Substitutions in a minibinder against a polyketide cyclase

The target is a Pseudomonadota protein annotated as polyketide cyclase / dehydrase and lipid transport.

Target sequence: MIDAHCHSSSILVRTDAARAFRLMADGGRQGRWALGSWRRRQVDVNTFVGESMFTGAATWVRLHADPERLTVDYEVAASEGALRFRNAARVIDGPALGHPAGTAVVTLFTWRLADQSDDAWAQIGSTHETEMFLIRALLESGRDGEDDDDGDGEA

Starting binder sequence: RRSERRRRRAREAEKELRRSEGDDGGGGGDLSEEERRFLIMYVAALMPDPGDEAANNFVRVLMSMNDGDLRRFAEKMVEIYADGDEDE

This is the structural model for those sequences.
Amino acid sequence: MIDAHCHSSSILVRTDAARAFRLMADGGRQGRWALGSWRRRQVDVNTFVGESMFTGAATWVRLHADPERLTVDYEVAASEGALRFRNAARVIDGPALGHPAGTAVVTLFTWRLADQSDDAWAQIGSTHETEMFLIRALLESGRDGEDDDDGDGEA
Amino acid sequence: RRSERRRRRAREAEKELRRSEGDDGGGGGDLSEEERRFLIMYVAALMPDPGDEAANNFVRVLMSMNDGDLRRFAEKMVEIYADGDEDE
Repeated sequence: MIDAHCHSSSILVRTDAARAFRLMADGGRQGRWALGSWRRRQVDVNTFVGESMFTGAATWVRLHADPERLTVDYEVAASEGALRFRNAARVIDGPALGHPAGTAVVTLFTWRLADQSDDAWAQIGSTHETEMFLIRALLESGRDGEDDDDGDGEA
Repeated sequence: RRSERRRRRAREAEKELRRSEGDDGGGGGDLSEEERRFLIMYVAALMPDPGDEAANNFVRVLMSMNDGDLRRFAEKMVEIYADGDEDE
């Protein structure tokens, strides 16, 4: 890493790219994996408020999804009036990278604010790495909210 | 107040993870059923309100993780919560 302006975390998931993208692009379902903005309530068509699992503080998110590129831009702030671009997700079809059919690569990005402390920067990077495990578990278990919860896939 | 309870629980989880790792130098990804139950219960106790539907869904997601992912997820959750306690 030349300059620490962006942190990225990636994971390979055993689901198709369209399904992975729909999880990342759904502001209500983002509360299933976003540790900094959990228990989400929808406030506007693309705007949600949740609660940080770590502090209990309100965290606002506005989403801008592009289904053709499989990208999502996230504005994030402690209040609605302060919403600014901070994070993004990109989904890539696994076969496009030589992985098996029925897989996808999910990547989260965060860009460092000029006045962000070293501790806050390290924490958001670690949080995104941690969220990769939740995203994988949700998508591979089918608990991502796209199907009904009556799936008894326990073997 | 709630933050301090979560921080104490995170420190306790960190100690347990270190003990588990120190025995075999990494654990590979195989966990006994008892170890899985302990890790899941410990991470779930970090939740603000255990026992509501969102907390129950979180536990179900943890139960679906493979052993390697569960271990690594738990380690990272403990690290995140422990970093908040350096004021002591």

All structures and changes in binding here are computed, and none has been checked by measurement.

1. Q: In the binder's fourth helix, Asp69 touches target Phe133 and forms a salt bridge with Arg136, while Lys76 pairs with target Glu129 and touches Thr130. What do Asp69Trp and Lys76Glu do? A: Predicted binding is far weaker, and the parent sequence stays. The mutant has no reliable placement on the target. Removing one charge partner and reversing the other probably breaks both salt bridges.

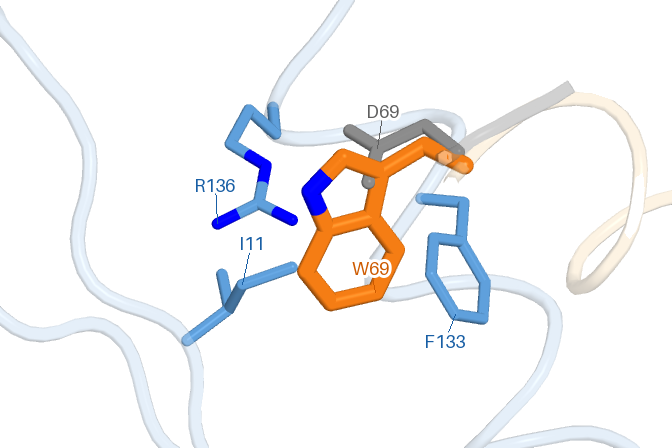
Asp69Trp, laid onto the parent's pose near target Ile11, Phe133 and Arg136, with the old side chain gray, the new one orange and target residues blue. Throughout, dashed lines are the polar contacts of just the one model drawn; the text counts only contacts that most of the models share.

2. Q: Binder Ala54, in the third helix, rests on target Trp38, and binder Phe73, in the fourth, on target Thr130, Phe133 and Leu134. How do Ala54Arg and Phe73Tyr fare? A: The mutant ranks worse and is dropped. It docks differently: Arg54 reaches target Ser10, Ile11, Glu129, Met132 and Phe133, while Tyr73 meets target Leu35 and Met53. The added charge or hydroxyl may fit the original site poorly.

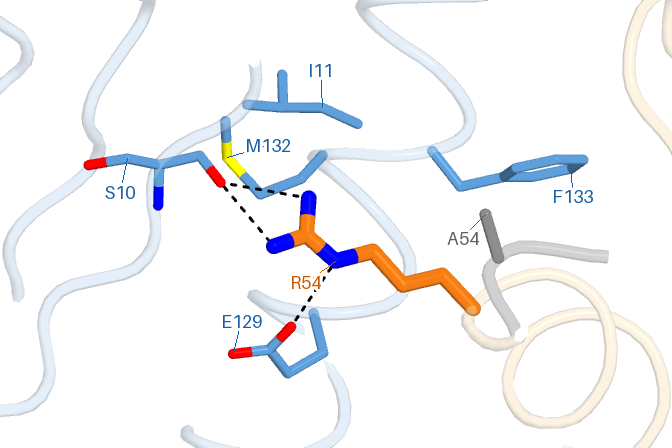
Ala54Arg, with the old binder laid onto the new pose, near target Ser10, Ile11, Glu129, Met132 and Phe133.

3. Q: In the binder's third helix, Asn57 has no steady contact and Arg60 lies against the target's like-charged Arg143. What follows from Asn57Asp and Arg60Asp? A: Predicted affinity rises, and this mutant becomes the parent sequence. Asp57 forms a salt bridge with target Arg32, and Asp60 touches Arg143 without the positive charges repelling. Acids seem to suit these target arginines, though the two contributions cannot be separated.

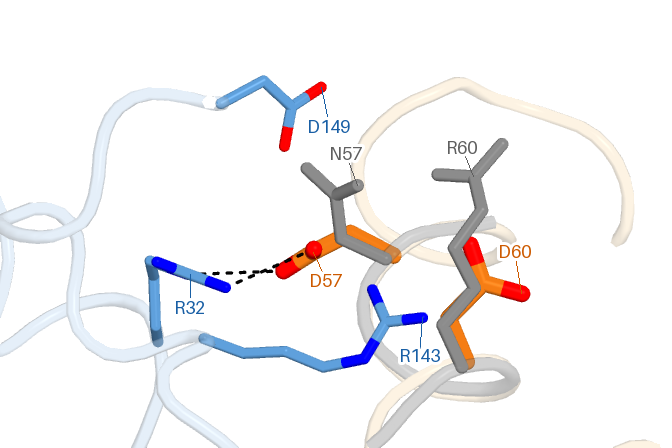
Arg60Asp and Asn57Asp near target Arg32, Arg143 and Asp149.

4. Q: Binder Ser64 grazes target Ala137, Ser141 and Arg143, and binder Asp69 pairs with target Arg136 beside Phe133. What happens with Ser64Ala and Asp69Met? A: The pair is predicted to be very harmful and is discarded. No dependable pose emerges. Methionine cannot pair with arginine, a plausible cause, although the lost serine hydroxyl could also matter.

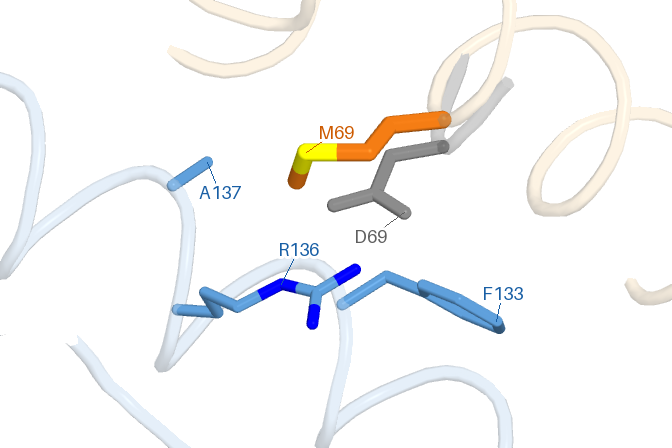
Asp69Met near target Phe133, Arg136 and Ala137.

5. Q: Binder Val61, in the third helix, touches target Leu138, and binder Phe73 covers target Thr130, Phe133 and Leu134. What is the effect of Val61Trp and Phe73Gly? A: Predicted affinity falls sharply, leaving the parent sequence in place. The model cannot settle on a complex. Tryptophan may crowd the valine's site, while glycine removes a nonpolar ring and tends to loosen a helix.

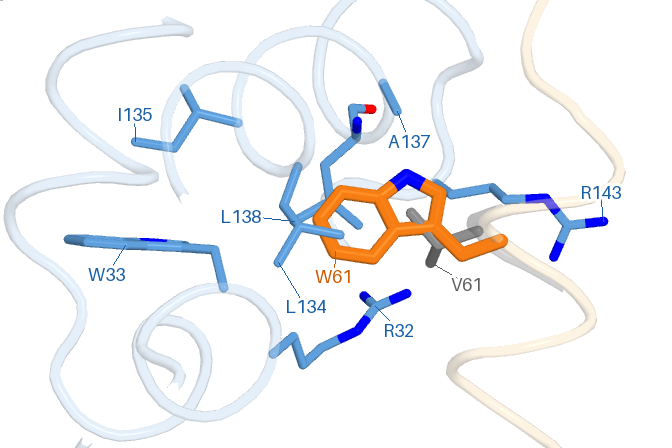
Val61Trp, laid onto the parent's pose, near target Arg32, Trp33, Leu134, Ile135, Ala137, Leu138 and Arg143.

6. Q: In the binder's fourth helix, Arg72 touches target Phe133, and Ile80 touches target Phe54, Gln123 and Ser126. How do Arg72Gln and Ile80Leu compare? A: Predicted binding is stronger, and both are carried forward in a new parent sequence. Gln72 keeps the Phe133 contact. Leu80 lies against target Phe54, Ser126, Thr127 and Thr130, and binder Met77 gains target Leu35 while leaving Phe54. Leucine's branching may fit this surface better, but the removed positive charge could also contribute.

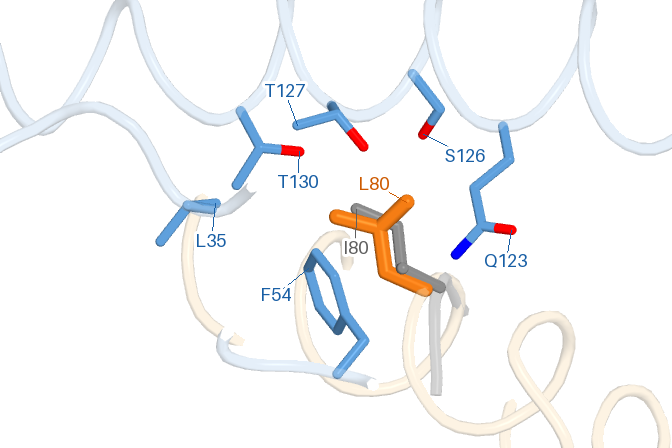
Ile80Leu near target Leu35, Phe54, Gln123, Ser126, Thr127 and Thr130.

7. Q: Binder Lys76 pairs with target Glu129 and touches Thr130, while binder Gly84 only brushes target Gln123. What do Lys76Arg and Gly84Ala change? A: Together they are predicted to be harmless but no real gain, so the parent sequence stays. Arg76 keeps the salt bridge and adds target Phe133, while Ala84 skims target Phe54 and Gln123. Either positive side chain appears to serve Glu129.

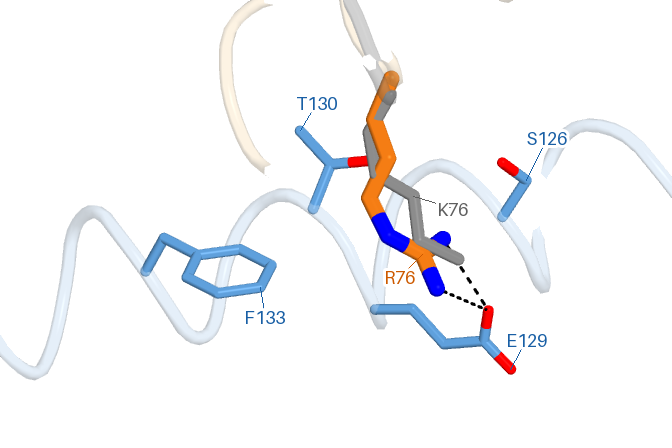
Lys76Arg near target Ser126, Glu129, Thr130 and Phe133.

8. Q: Binder Asp69 contacts target Phe133 and Arg136. Binder Tyr81 hydrogen-bonds to the backbone of target Met53 and touches Met53 and Phe54. What about Asp69Glu with Tyr81Leu? A: This mutant ranks far worse and is set aside. Glu69 still pairs with Arg136, but leaves Phe133 and approaches the target's like-charged Glu140. Leu81 scarcely reaches Phe54, and binder Asp49 and Asp52 lose their salt bridges to target Arg39. Side-chain length may matter at 69 as well as charge, though position 81 could share the blame.

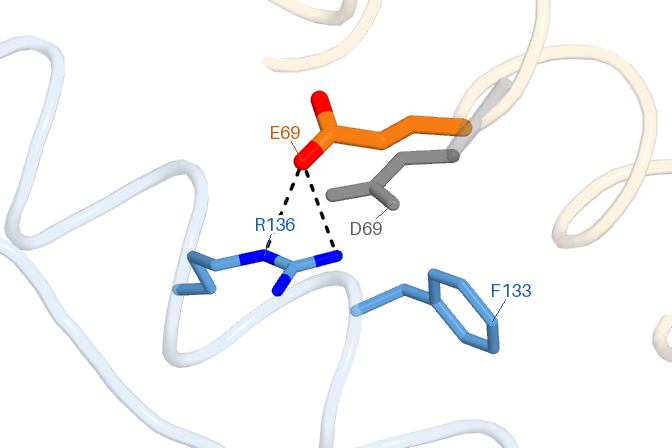
Asp69Glu near target Phe133 and Arg136.

9. Q: Binder Phe58, in the third helix, sits against target Leu35, Met53 and Leu134, and binder Phe73 against target Thr130, Phe133 and Leu134. What comes of Phe58Trp and Phe73Leu? A: Predicted binding is weaker, and neither is kept. The pose shifts, with Trp58 touching target Leu134 and Leu138 and Leu73 losing Thr130. Binder Met47 also leaves target Trp38 and Met53. These nonpolar sites seem sensitive to side-chain shape.

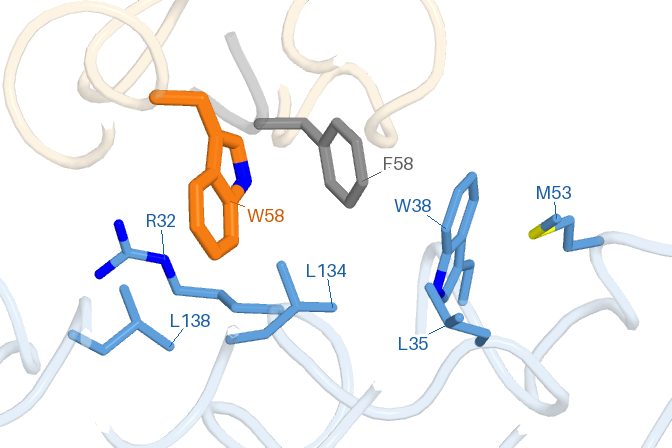
Phe58Trp near target Arg32, Leu35, Trp38, Met53, Leu134 and Leu138.

10. Q: Binder Asp69 meets target Phe133 and Arg136, and binder Leu80 meets target Phe54, Ser126, Thr127 and Thr130. How do Asp69Ile and Leu80Tyr perform? A: There is a large fall in predicted affinity, so the parent sequence stands. The binder's position is uncertain. Isoleucine offers Arg136 no charge, and tyrosine may be too bulky for the leucine's site.

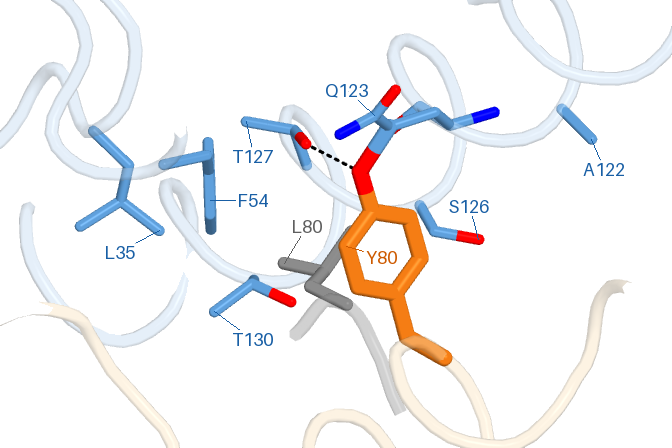
Leu80Tyr near target Leu35, Phe54, Ala122, Gln123, Ser126, Thr127 and Thr130.

11. Q: Binder Val61 touches target Leu138, and binder Asp69 pairs with target Arg136 next to Phe133. What does combining Val61Trp and Asp69Glu do? A: The combination is predicted to be very harmful and is rejected. It yields no trustworthy pose. Both substitutions have appeared in other poorly ranked mutants, so crowding at 61, extra length at 69, or both could be responsible.

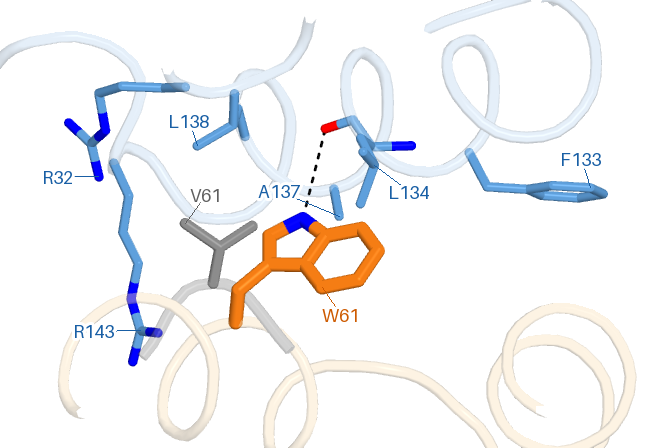
Val61Trp near target Arg32, Phe133, Leu134, Ala137, Leu138 and Arg143.

12. Q: Binder Ala54 nestles against target Trp38 and Arg39, and binder Gln72 touches target Phe133. What results from Ala54Ile and Gln72Trp? A: Predicted binding is much weaker, and the parent sequence is retained. Ile54 loses Trp38 and only grazes Arg39, while Trp72 still touches Phe133. Binder Pro48 also leaves Trp38, and binder Asp52 loses its salt bridge to Arg39. A larger residue at binder position 54 may disturb the fit against this target loop, though Trp72 is not ruled out.

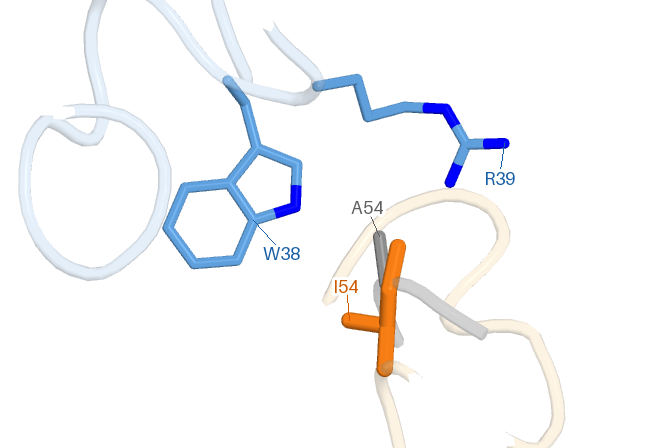
Ala54Ile near target Trp38 and Arg39.

13. Q: Pro48, in a binder loop, touches target Trp38, and binder Phe73 touches target Thr130, Phe133 and Leu134. Where do Pro48Phe and Phe73Leu lead? A: The mutant ranks worse and is not kept. Phe48 contacts target Trp38 and Met53, but Leu73 again misses Thr130, and binder Asp49 loses its salt bridge to target Arg39. Leucine may underfill the ring's site, and replacing proline may loosen the loop.

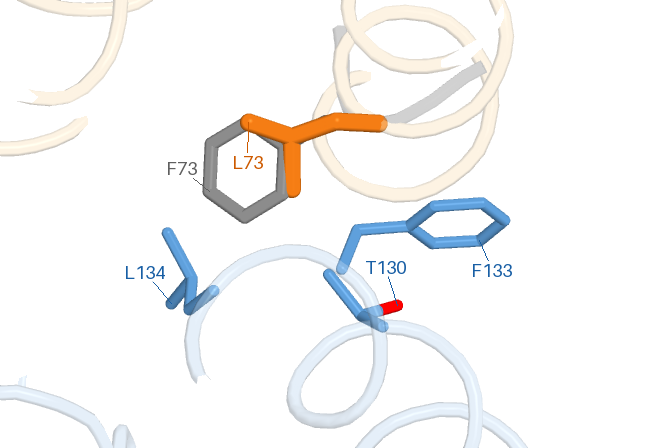
Phe73Leu near target Thr130, Phe133 and Leu134.

14. Q: Binder Phe58 contacts target Leu35, Met53 and Leu134, and binder Leu80 contacts target Phe54, Ser126, Thr127 and Thr130. What do Phe58Ile and Leu80Ala bring? A: Predicted affinity falls, so the parent sequence continues. Ile58 touches only target Trp38. Ala80 gains a backbone hydrogen bond to target Gln123 but loses both threonines, and binder Asp57 parts from target Arg32. The smaller side chains probably leave nonpolar surface uncovered.

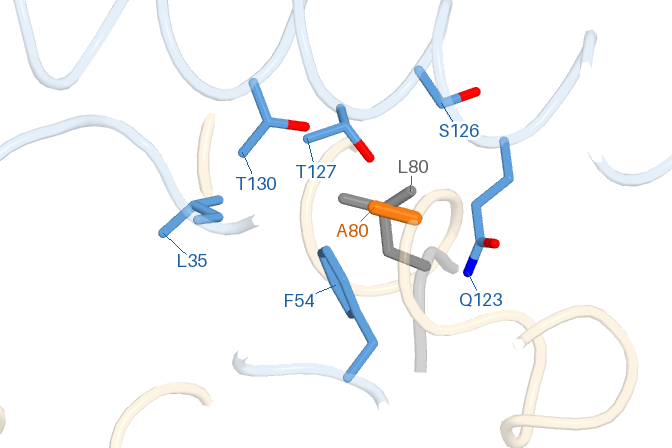
Leu80Ala near target Leu35, Phe54, Gln123, Ser126, Thr127 and Thr130.

15. Q: Binder Asp69 engages target Phe133 and Arg136, while binder Leu80 lies on target Phe54, Ser126, Thr127 and Thr130. How do Asp69Tyr and Leu80Ile turn out? A: The mutant ranks far worse and is dropped. No convincing complex is modelled. Earlier parent sequences docked with isoleucine at 80, so losing the short acid at 69 is the likelier cause.

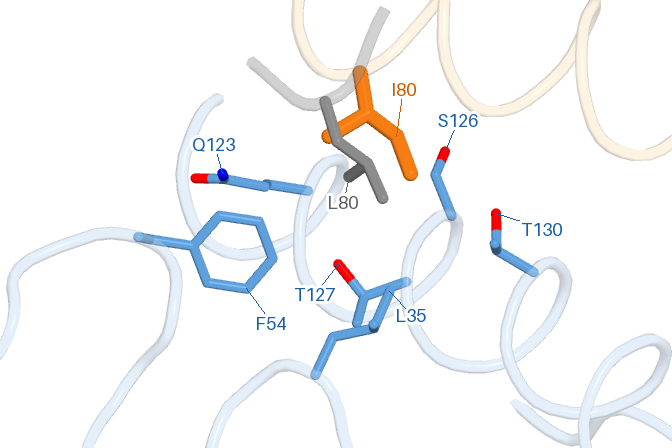
Leu80Ile near target Leu35, Phe54, Gln123, Ser126, Thr127 and Thr130.

16. Q: Binder Ala55 lightly brushes target Trp38, and binder Tyr81 touches target Met53 and Phe54, with a hydrogen bond to the Met53 backbone. What do Ala55Val and Tyr81Met do? A: Predicted binding is about the same, and the parent sequence stays. Val55 rests on Trp38, and Met81 keeps only Phe54. The hydrogen bond is gone, as is binder Asp57's salt bridge to target Arg32. These contacts may be dispensable, or the new valine contact may offset their loss.

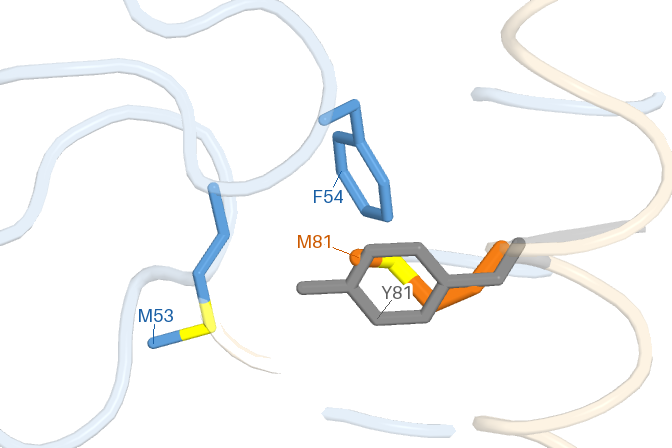
Tyr81Met near target Met53 and Phe54.

The best design is mutant 6, which carries Asn57Asp, Arg60Asp, Arg72Gln and Ile80Leu. Its predicted binding is far stronger than the starting binder's, and its interface is modelled with confidence.

Final binder sequence: RRSERRRRRAREAEKELRRSEGDDGGGGGDLSEEERRFLIMYVAALMPDPGDEAANDFVDVLMSMNDGDLRQFAEKMVELYADGDEDE

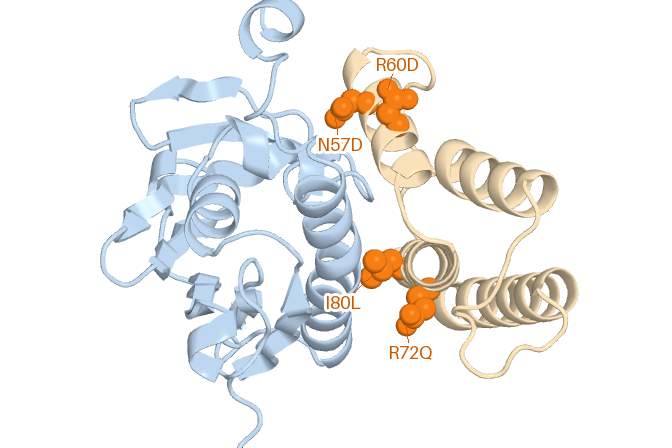
The final complex, with the target pale blue, the binder pale orange and the side chains that differ from the start as orange spheres.

Since substitutions came in pairs, preferences at single positions are inferences. The predictions favor a closely fitted nonpolar center. Binder Phe58 and Phe73 flank target Leu134, Val61 meets target Leu138, and Leu80 lies between target Phe54 and the helix bearing Ser126, Thr127 and Thr130. Binder Met47, Met65 and Met77 add nonpolar contacts but were not varied. A small residue at binder position 54 suits target Trp38 and Arg39.

Around this center, the predictions favor complementary charges: binder Asp49 and Asp52 for target Arg39, aspartates at 57 and 60 near target Arg32 and Arg143, and lysine or arginine at 76 for target Glu129. The most consistent signal is binder Asp69, facing target Arg136, as every mutant that replaces it ranks far worse, even with glutamate. Glutamine serves at binder position 72, while 55, 81 and 84 tolerate some change. The predictions argue against replacing either phenylalanine, enlarging binder positions 54 or 61, putting alanine or tyrosine at 80, and setting like charges face to face.